# Mutating a minibinder against a Mycoplasmopsis felis azoreductase

The target was the FMN-dependent NADH-azoreductase of Mycoplasmopsis felis, and the binder was a helical miniprotein of 84 residues.

Target sequence: MKKVLILEGNLVKDPNISYTHATLNVLDEYLLNSKEYEVQRYDLNTTHSETYLTKNNIPNYWNEIDADFWINKLKETDLLILSSSMVNFASPVVVKNFIDSICVADKTFSYKYSKKGDAIGLLTNLSVILITSQGAPEGWYQWGNHKEWLKGTFNFLGAKSIKTLSIDGTKVKPISDIKPIQYAQDIKEKLIELIK

Starting binder: SDLDVEKYLERIDNAKTLEEAKKVFAEFVKELIQNPDIKFTEEQQEVVDKYFKSALDVAKHSEDLEKVQKYIAAFFNLVEDSIQ

The predicted pose of the binder on its target:
């Protein structure tokens, strides 16, 4: 049975308001109903919101956030579905914190045996689907590309494949005229194709 | 039984196709497992297995020759470091 890990990086959990959350719910429902997947779902706002990497906790951060649990979970996962709703031109802080917690030398990447100062990623069995959203249309803010930052990060970590579904323009027509639950249902076949 | 890792590093760097890179990888692994003089500590074996798994995953699933070469070379370098 294929192991799927859903990590909610979006802040808003009301599917009547959040396009991202409504989309995750459609994916989750499909995965559960197919009975071909073992699905675990966590909210990063619960798991990665109490401690952060700062000057004063560098020696203890990875223990405090239980980095080994999450790294081991990723190594046992076939498919990661990670959501990120843009906040101030970047991923939510809990998404950045998750990345900080799992990017650990010799556990998820290594420079040690790459002789040209280049790294290899060690999550080479992991397929990734990024569900991203932003209020503005795609490309509206050239510096604000949390999707590319996440893609680059998982590519660095050695992901086998990285697919994205981007909901760009949630504050403008035509998307703003469509209720989030209806929008998520309208794209259901596209979501299923990402999983295939 | 003298595994010439530098020879394999040259061959992987000079591979021009994915098929060639995979062949070099397979030949190295065959020579490695057939060499009775090469022994790893438990700690070394754990690291060797991890890098082997990563190189194998990339070789099976990537169509990017440079990426495949990089992961295979990293595995070769790990083995060299572990036997010296």
């Amino acid at each position: 049975m294929k192991k799927v890990l859903i990590l909610e990086g979006n802040l808003v959990k009301d599917p009547n308001i959040s396009y991202t959350h409504a989309t995750l719910n459609v994916l989750d429902e499909y995965l559960l109903n197919s009975k071909e997947y073992e699905v675990q779902r966590y909210d990063l706002n619960t798991t990665h919101s109490e401690t952060y990497l700062t000057k004063n906790n560098i020696p203890n951060y990875w223990n405090e956030i239980d980095a080994d649990f999450w790294i081991n979970k990723l190594k046992e996962t076939d498919l990661l579905i990670l959501s990120s709703s843009m906040v101030n031109f970047a991923s939510p802080v809990v998404v950045k914190n998750f990345i900080d917690s799992i990017c650990v030398a010799d556990k998820t990447f290594s420079y040690k045996y790459s002789k040209k100062g280049d790294a290899i990623g060690l999550l080479t069995n992991l397929s990734v689907i990024l569900i991203t959203s932003q209020g503005a249309p795609e490309g509206w803010y050239q510096w604000g590309n949390h999707k590319e930052w996440l893609k680059g990060t998982f590519n660095f970590l050695g992901a086998k494949s990285i697919k994205t579904l981007s909901i760009d323009g949630t504050k403008v027509k035509p998307i703003s005229d469509i209720k989030p639950i209806q929008y998520a249902q309208d794209i259901k076949e596209k979501l299923i194709e990402l999983i295939k | 039984s003298d595994l010439d890792v530098e020879k394999y590093l040259e061959r992987i760097d000079n591979a021009k196709t994915l098929e060639e890179a995979k062949k070099v990888f397979a030949e190295f692994v065959k020579e490695l497992i057939q060499n009775p003089d090469i022994k790893f500590t438990e700690e070394q074996q754990e690291v060797v297995d991890k890098y082997f798994k990563s190189a194998l995953d990339v070789a099976k699933h990537s169509e990017d020759l440079e990426k495949v070469q990089k992961y295979i070379a990293a595995f070769f370098n790990l083995v060299e470091d572990s036997i010296q």

The site consisted mostly of loop residues between Asp106 and Asn125 of the target, with a second patch from Asn155 to Lys160. The binder faced it with helices 3 and 4. All structures and changes in binding came from computation, not experiment. Each step mutated the best design so far, called the reference, and was compared with it.

## Step 1: Y51H/K70Q/A74K

The calculation strongly disfavored Y51H/K70Q/A74K. In the starting binder, Tyr51 on helix 3 hydrogen-bonded to target Ser110 and, like Ala74 on helix 4, lay against target Tyr113 and Ile120. Binder Lys70 formed a salt bridge with target Asp118. The variant could not be placed reliably, and no single mutation could be blamed.

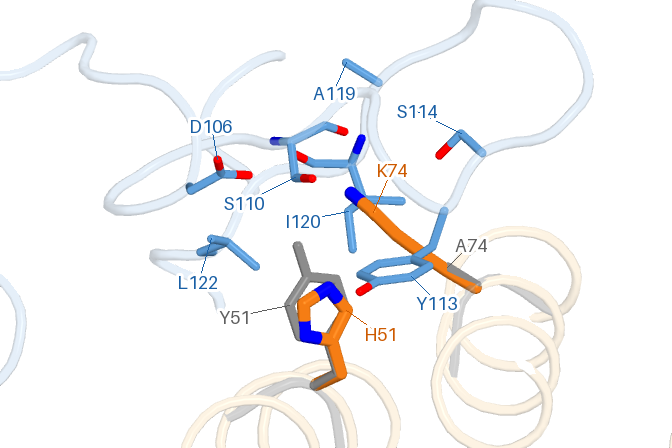
Y51H and A74K, with the variant laid onto the earlier pose near target Ser110, Tyr113 and Ile120 (old side chains gray, new ones orange, target residues blue). Only one of the repeated predictions is pictured each time, with dashes for its possible hydrogen bonds; the text follows the consensus of the predictions, so the two can differ.

## Step 2: Y51A

Y51A alone was expected to be a much weaker binder, and it too lacked a dependable pose. Alanine removed both the hydroxyl and the ring, suggesting that the interface relied on tyrosine's bond to target Ser110, its packing with Tyr113 and Ile120, or both.

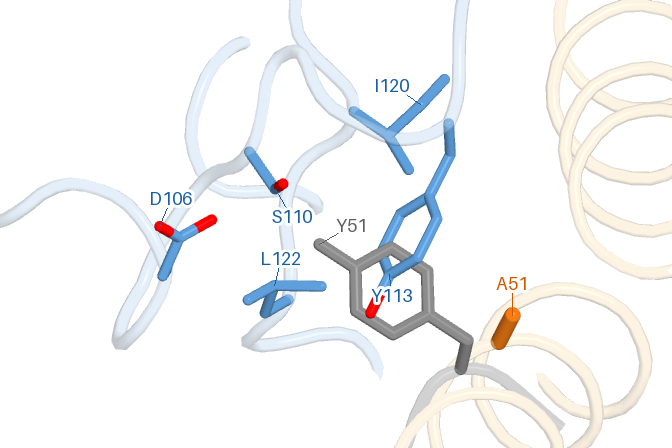
Y51A beside target Ser110, Tyr113 and Ile120.

## Step 3: K67R/S82F

K67R/S82F, both on helix 4, was favored by the calculation and became the reference. Binder Lys67 had only grazed target Gly158 and Ala159, whereas arginine hydrogen-bonded to Asn155 and to the backbones of Asn155 and Ala159. Its guanidinium group, with several donors, plausibly suited these acceptors. Binder Phe82 brushed target Tyr113, where serine had made no lasting contact. The two contributions were not separated.

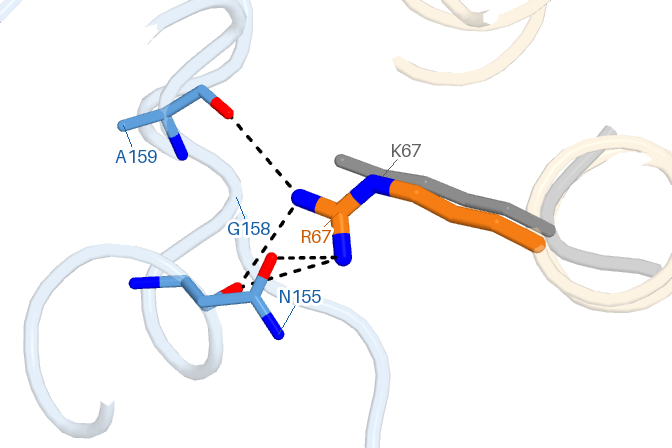
K67R beside target Asn155, Gly158 and Ala159.

## Step 4: S54A

The S54A variant was expected to be a stronger binder and was carried forward. Both side chains at this helix 3 position made only slight contact with target Gly121, Leu122 and Thr124, so the contacts did not explain the gain. Alanine's greater helix propensity may have helped.

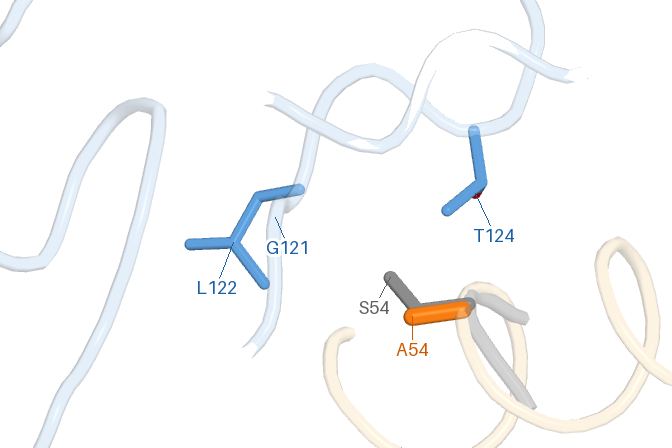
S54A near target Gly121, Leu122 and Thr124.

## Step 5: H61R/A74L/N77L

H61R/A74L/N77L was heavily disfavored, and no trustworthy complex emerged. Binder His61 had rested on target Lys160, Ala74 on Tyr113 and Ile120, and Asn77 had hydrogen-bonded to the Tyr113 backbone. Arginine may have been repelled by the lysine, or leucine may have crowded the space that alanine had filled.

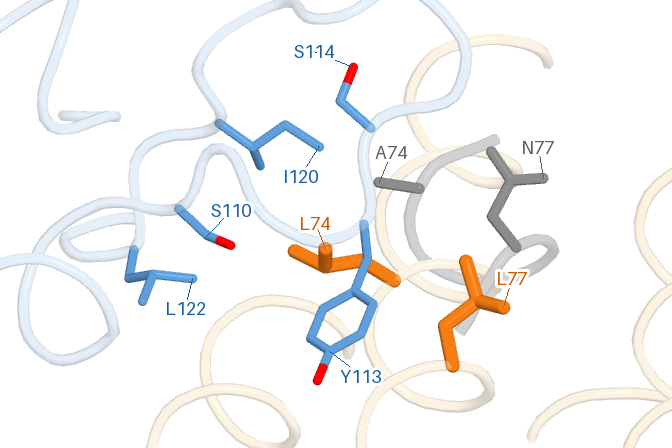
A74L and N77L near target Tyr113, Ser114 and Ile120.

## Step 6: Y51M/K70F

A much weaker binder was expected from Y51M/K70F, whose position on the target was uncertain. Methionine lacked the ring and hydroxyl of binder Tyr51. Phenylalanine could not reproduce the bonds from binder Lys70 to target Asp118 and the Ala119 backbone. Either loss could have mattered.

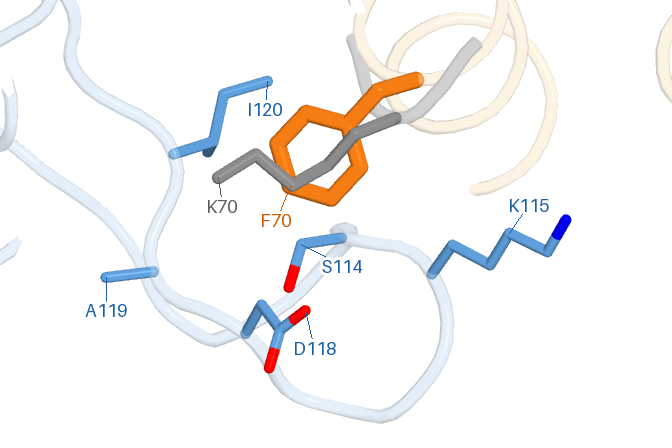
K70F near target Asp118, Ala119 and Ile120.

## Step 7: V47D/A73G/N77E

The calculation favored V47D/A73G/N77E, which became the reference. On helix 3, Val47 had had no stable contact, but aspartate formed a salt bridge with target Lys112 and both hydrogen-bonded to and packed against Tyr113. Binder Glu77 gave up asparagine's contacts with Tyr113 and lay against target Lys115. Position 73 made no steady contact before or after.

Elsewhere, binder Glu80 paired with target Lys115, Phe82 settled against Tyr113 and Tyr51 added packing on Ser110. Binder Lys70 lost its contacts with Asp118 and Ile120, and Lys50 its packing on Leu122. Acidic groups appeared to suit this lysine-rich loop, though no mutation was tested alone.

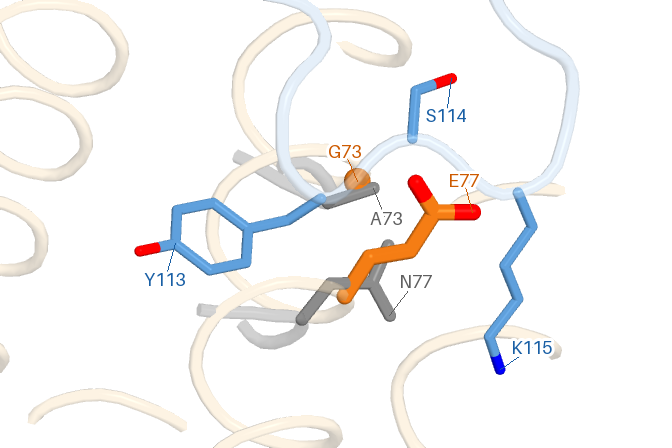
N77E and A73G near target Tyr113, Ser114 and Lys115.

## Step 8: D57K/F82L

D57K/F82L was expected to be a weaker binder. On helix 3, lysine kept the packing of Asp57 against target Thr124 but lost its hydrogen bond. Binder Leu82 still touched target Tyr113, while Ala74 lost contact with Ile120. The missing bond was one possible cause, and the smaller side chain at 82 another.

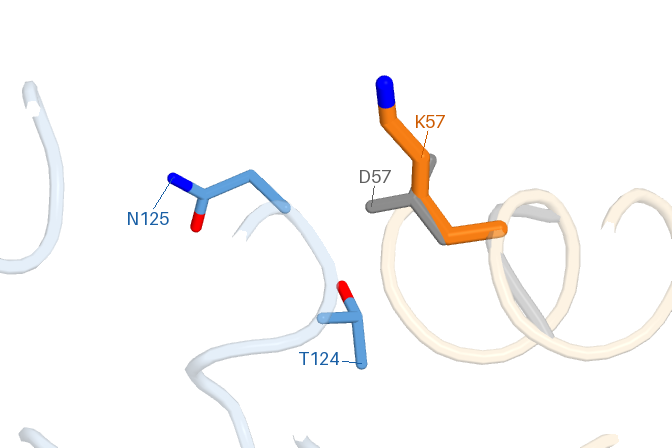
D57K beside target Thr124 and Asn125.

## Step 9: K50E/Y51F/R67W

K50E/Y51F/R67W was strongly disfavored by the calculation. On helix 3, Glu50 traded lysine's hydrogen bond to the target Asp106 backbone for a salt bridge with target Lys75. Binder Phe51 still packed on Tyr113 and Ile120 but could not bond to Ser110, and Trp67 merely skimmed Asn155. All three positions thus lost their hydrogen bonds. New contacts, including binder Asp13 with target Lys115, evidently did not compensate.

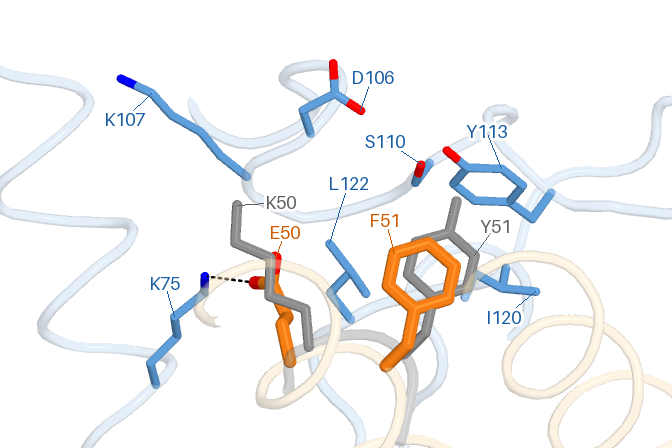
Y51F and K50E among target Lys75, Asp106, Ser110, Tyr113 and Ile120.

## Step 10: E80R

Reversing a charge on helix 4 with E80R gave a design expected to bind more weakly. Glutamate had formed a salt bridge with target Lys115, and arginine put a positive charge near that lysine instead. Repulsion was the likely explanation, although binder Ala74 also slipped off target Ile120.

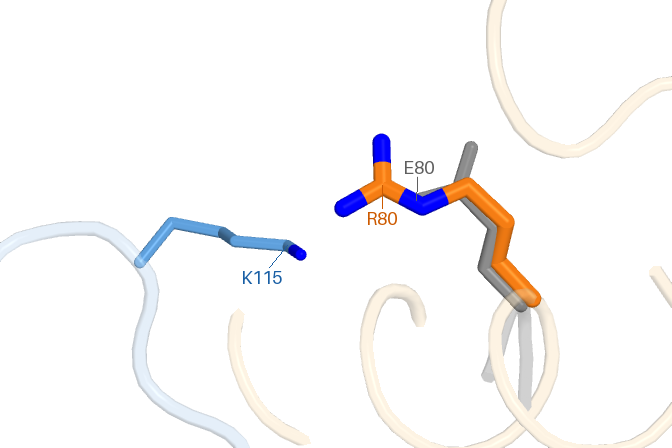
E80R beside target Lys115.

## Step 11: L78E

L78E was expected to be a far weaker binder. Leu78 on helix 4 had packed against target Tyr113, whereas glutamate paired with Lys112. Binder Asp47 meanwhile lost its contacts with both residues. The mutation apparently sacrificed nonpolar packing for a salt bridge that only displaced an existing one.

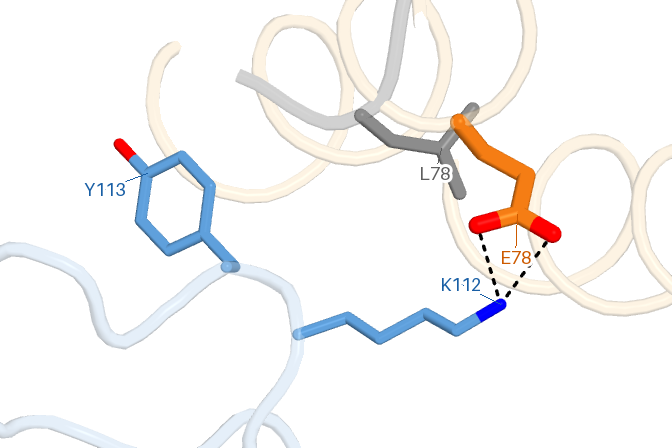
L78E beside target Lys112 and Tyr113.

## Step 12: Y51T/K53N/Y71L

The calculation heavily disfavored Y51T/K53N/Y71L and gave no credible pose. Binder Lys53 had been peripheral, just reaching target Thr124 and Asn125. Tyr71 on helix 4, however, had covered target Ile120 and Gly121 and hydrogen-bonded to the Gly121 backbone. Removing its ring along with that of Tyr51 probably left Ile120 poorly covered.

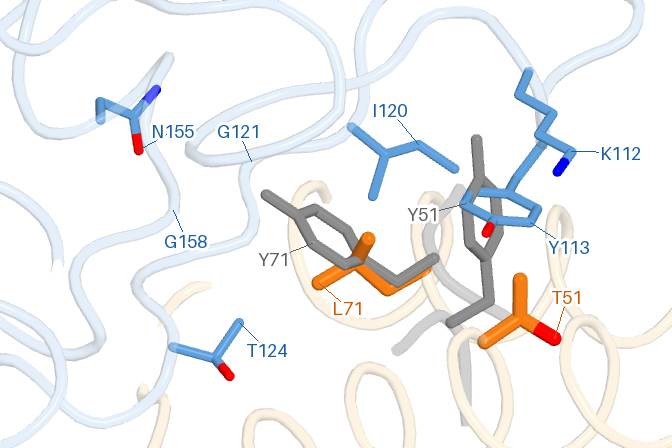
Y71L and Y51T near target Tyr113, Ile120 and Gly121.

## Step 13: K50E/D57R

With K50E/D57R, much weaker binding was expected. Binder Arg57 kept a hydrogen bond to target Thr124 and added packing on Asn125. Binder Glu50 again left the Asp106 backbone for target Lys75, and Asp47 lost Lys112 and Tyr113, although Lys70 regained Asp118. As in step 9, suspicion fell on K50E, but it was never isolated.

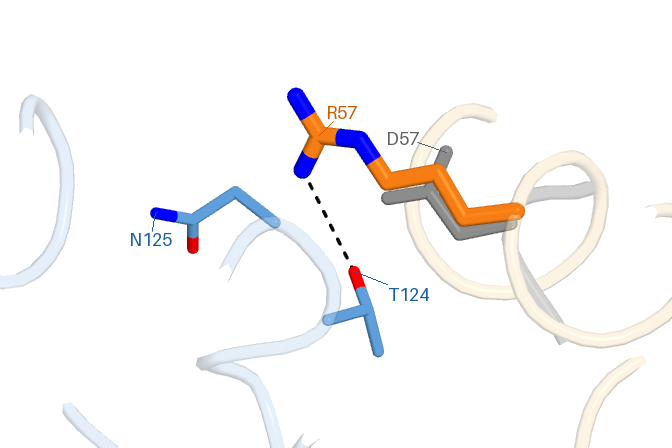
D57R beside target Thr124 and Asn125.

## Step 14: Y51H/E77P/F82Y

Y51H/E77P/F82Y was strongly disfavored. Binder His51 preserved the hydrogen bond to target Ser110 but none of tyrosine's packing. Pro77 touched target Tyr113 instead of Lys115 and may have distorted helix 4, while Tyr82 made no persistent contact. Binder Asp47 also lost Tyr113, and Glu80 lost Lys115, so the damage could not be assigned to one mutation.

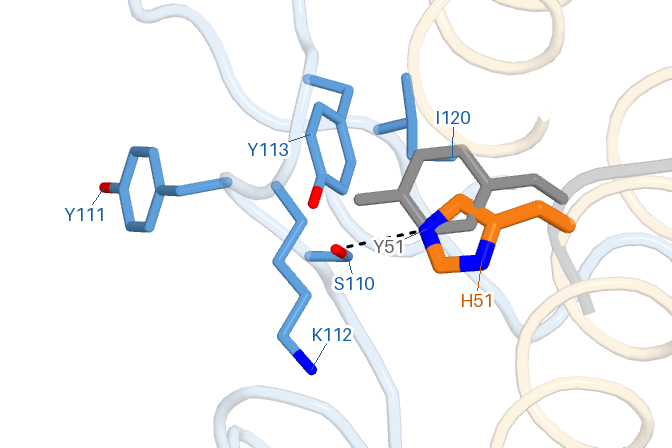
Y51H near target Ser110, Tyr113 and Ile120.

## Step 15: D57L/R67F/F82M

D57L/R67F/F82M was expected to be a much weaker binder and could not be positioned with confidence. The nonpolar Leu57 and Phe67 side chains could not replace the hydrogen bonds to target Thr124, Asn155 and Ala159. Met82 also removed a ring from beside target Tyr113. Any of these losses may have contributed.

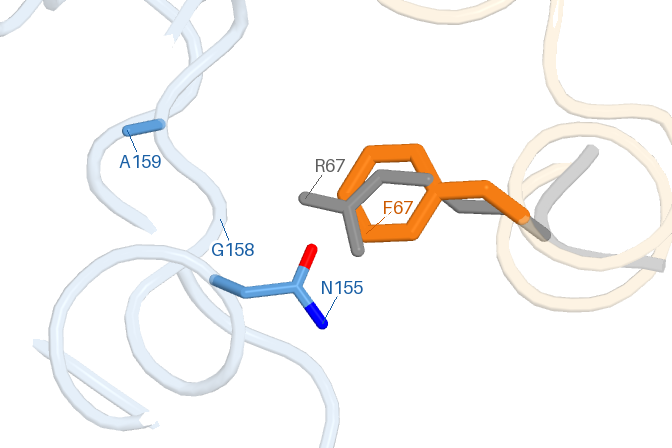
R67F near target Asn155, Gly158 and Ala159.

## Step 16: Y71L

On its own, Y71L was strongly disfavored by the calculation. Leucine still reached target Ile120 but lost both the packing and the backbone hydrogen bond at Gly121. Binder Asp47 also lost Lys112 and Tyr113, despite small gains elsewhere. A flat ring with a hydroxyl probably fitted the exposed glycine backbone better than a branched aliphatic chain.

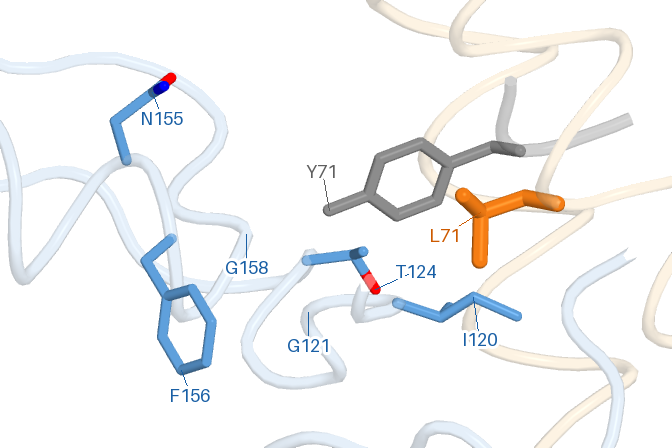
Y71L near target Ile120, Gly121 and Thr124.

## What the predictions favored

The best design was the reference from step 7, carrying V47D/S54A/K67R/A73G/N77E/S82F. It had a confidently modelled interface and was expected to be a much stronger binder than the starting design.

Final binder: SDLDVEKYLERIDNAKTLEEAKKVFAEFVKELIQNPDIKFTEEQQEDVDKYFKAALDVAKHSEDLERVQKYIGAFFELVEDFIQ

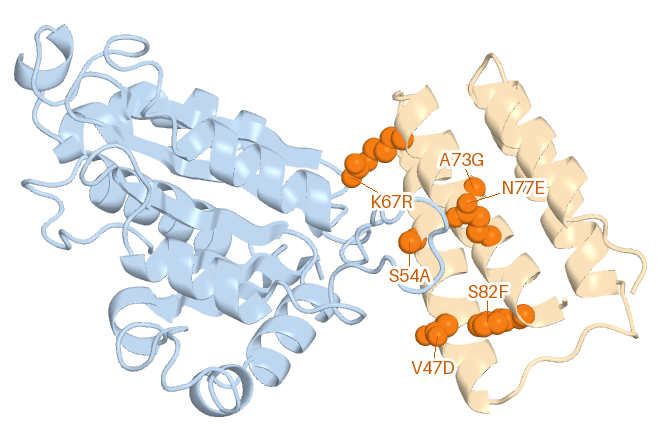
The final complex, with the target pale blue, the binder pale orange and side chains that differ from the start as orange spheres.

The predictions favored aromatic and nonpolar packing around target Tyr113, Ile120 and Gly121. Single mutations most clearly supported binder Tyr51 and Tyr71, each combining a ring with a hydrogen bond, and the nonpolar Leu78. They also favored alanine over serine at 54 and glutamate over arginine at 80, opposite target Lys115.

Combined mutations gave less certain support to binder Asp47 facing target Lys112 and Tyr113, Glu77 near Lys115, and Arg67 donating hydrogen bonds to Asn155 and Ala159. The same held for Lys50 at the target Asp106 backbone, Asp57 at Thr124, Phe82 against Tyr113 and a small residue at 74.

The changes to avoid, by these predictions, were replacing either tyrosine, putting an acid at 78 or a positive charge at 80, and probably stripping hydrogen-bonding groups from 50, 57 or 67. New salt bridges did not pay when they came at the cost of established packing or hydrogen bonds.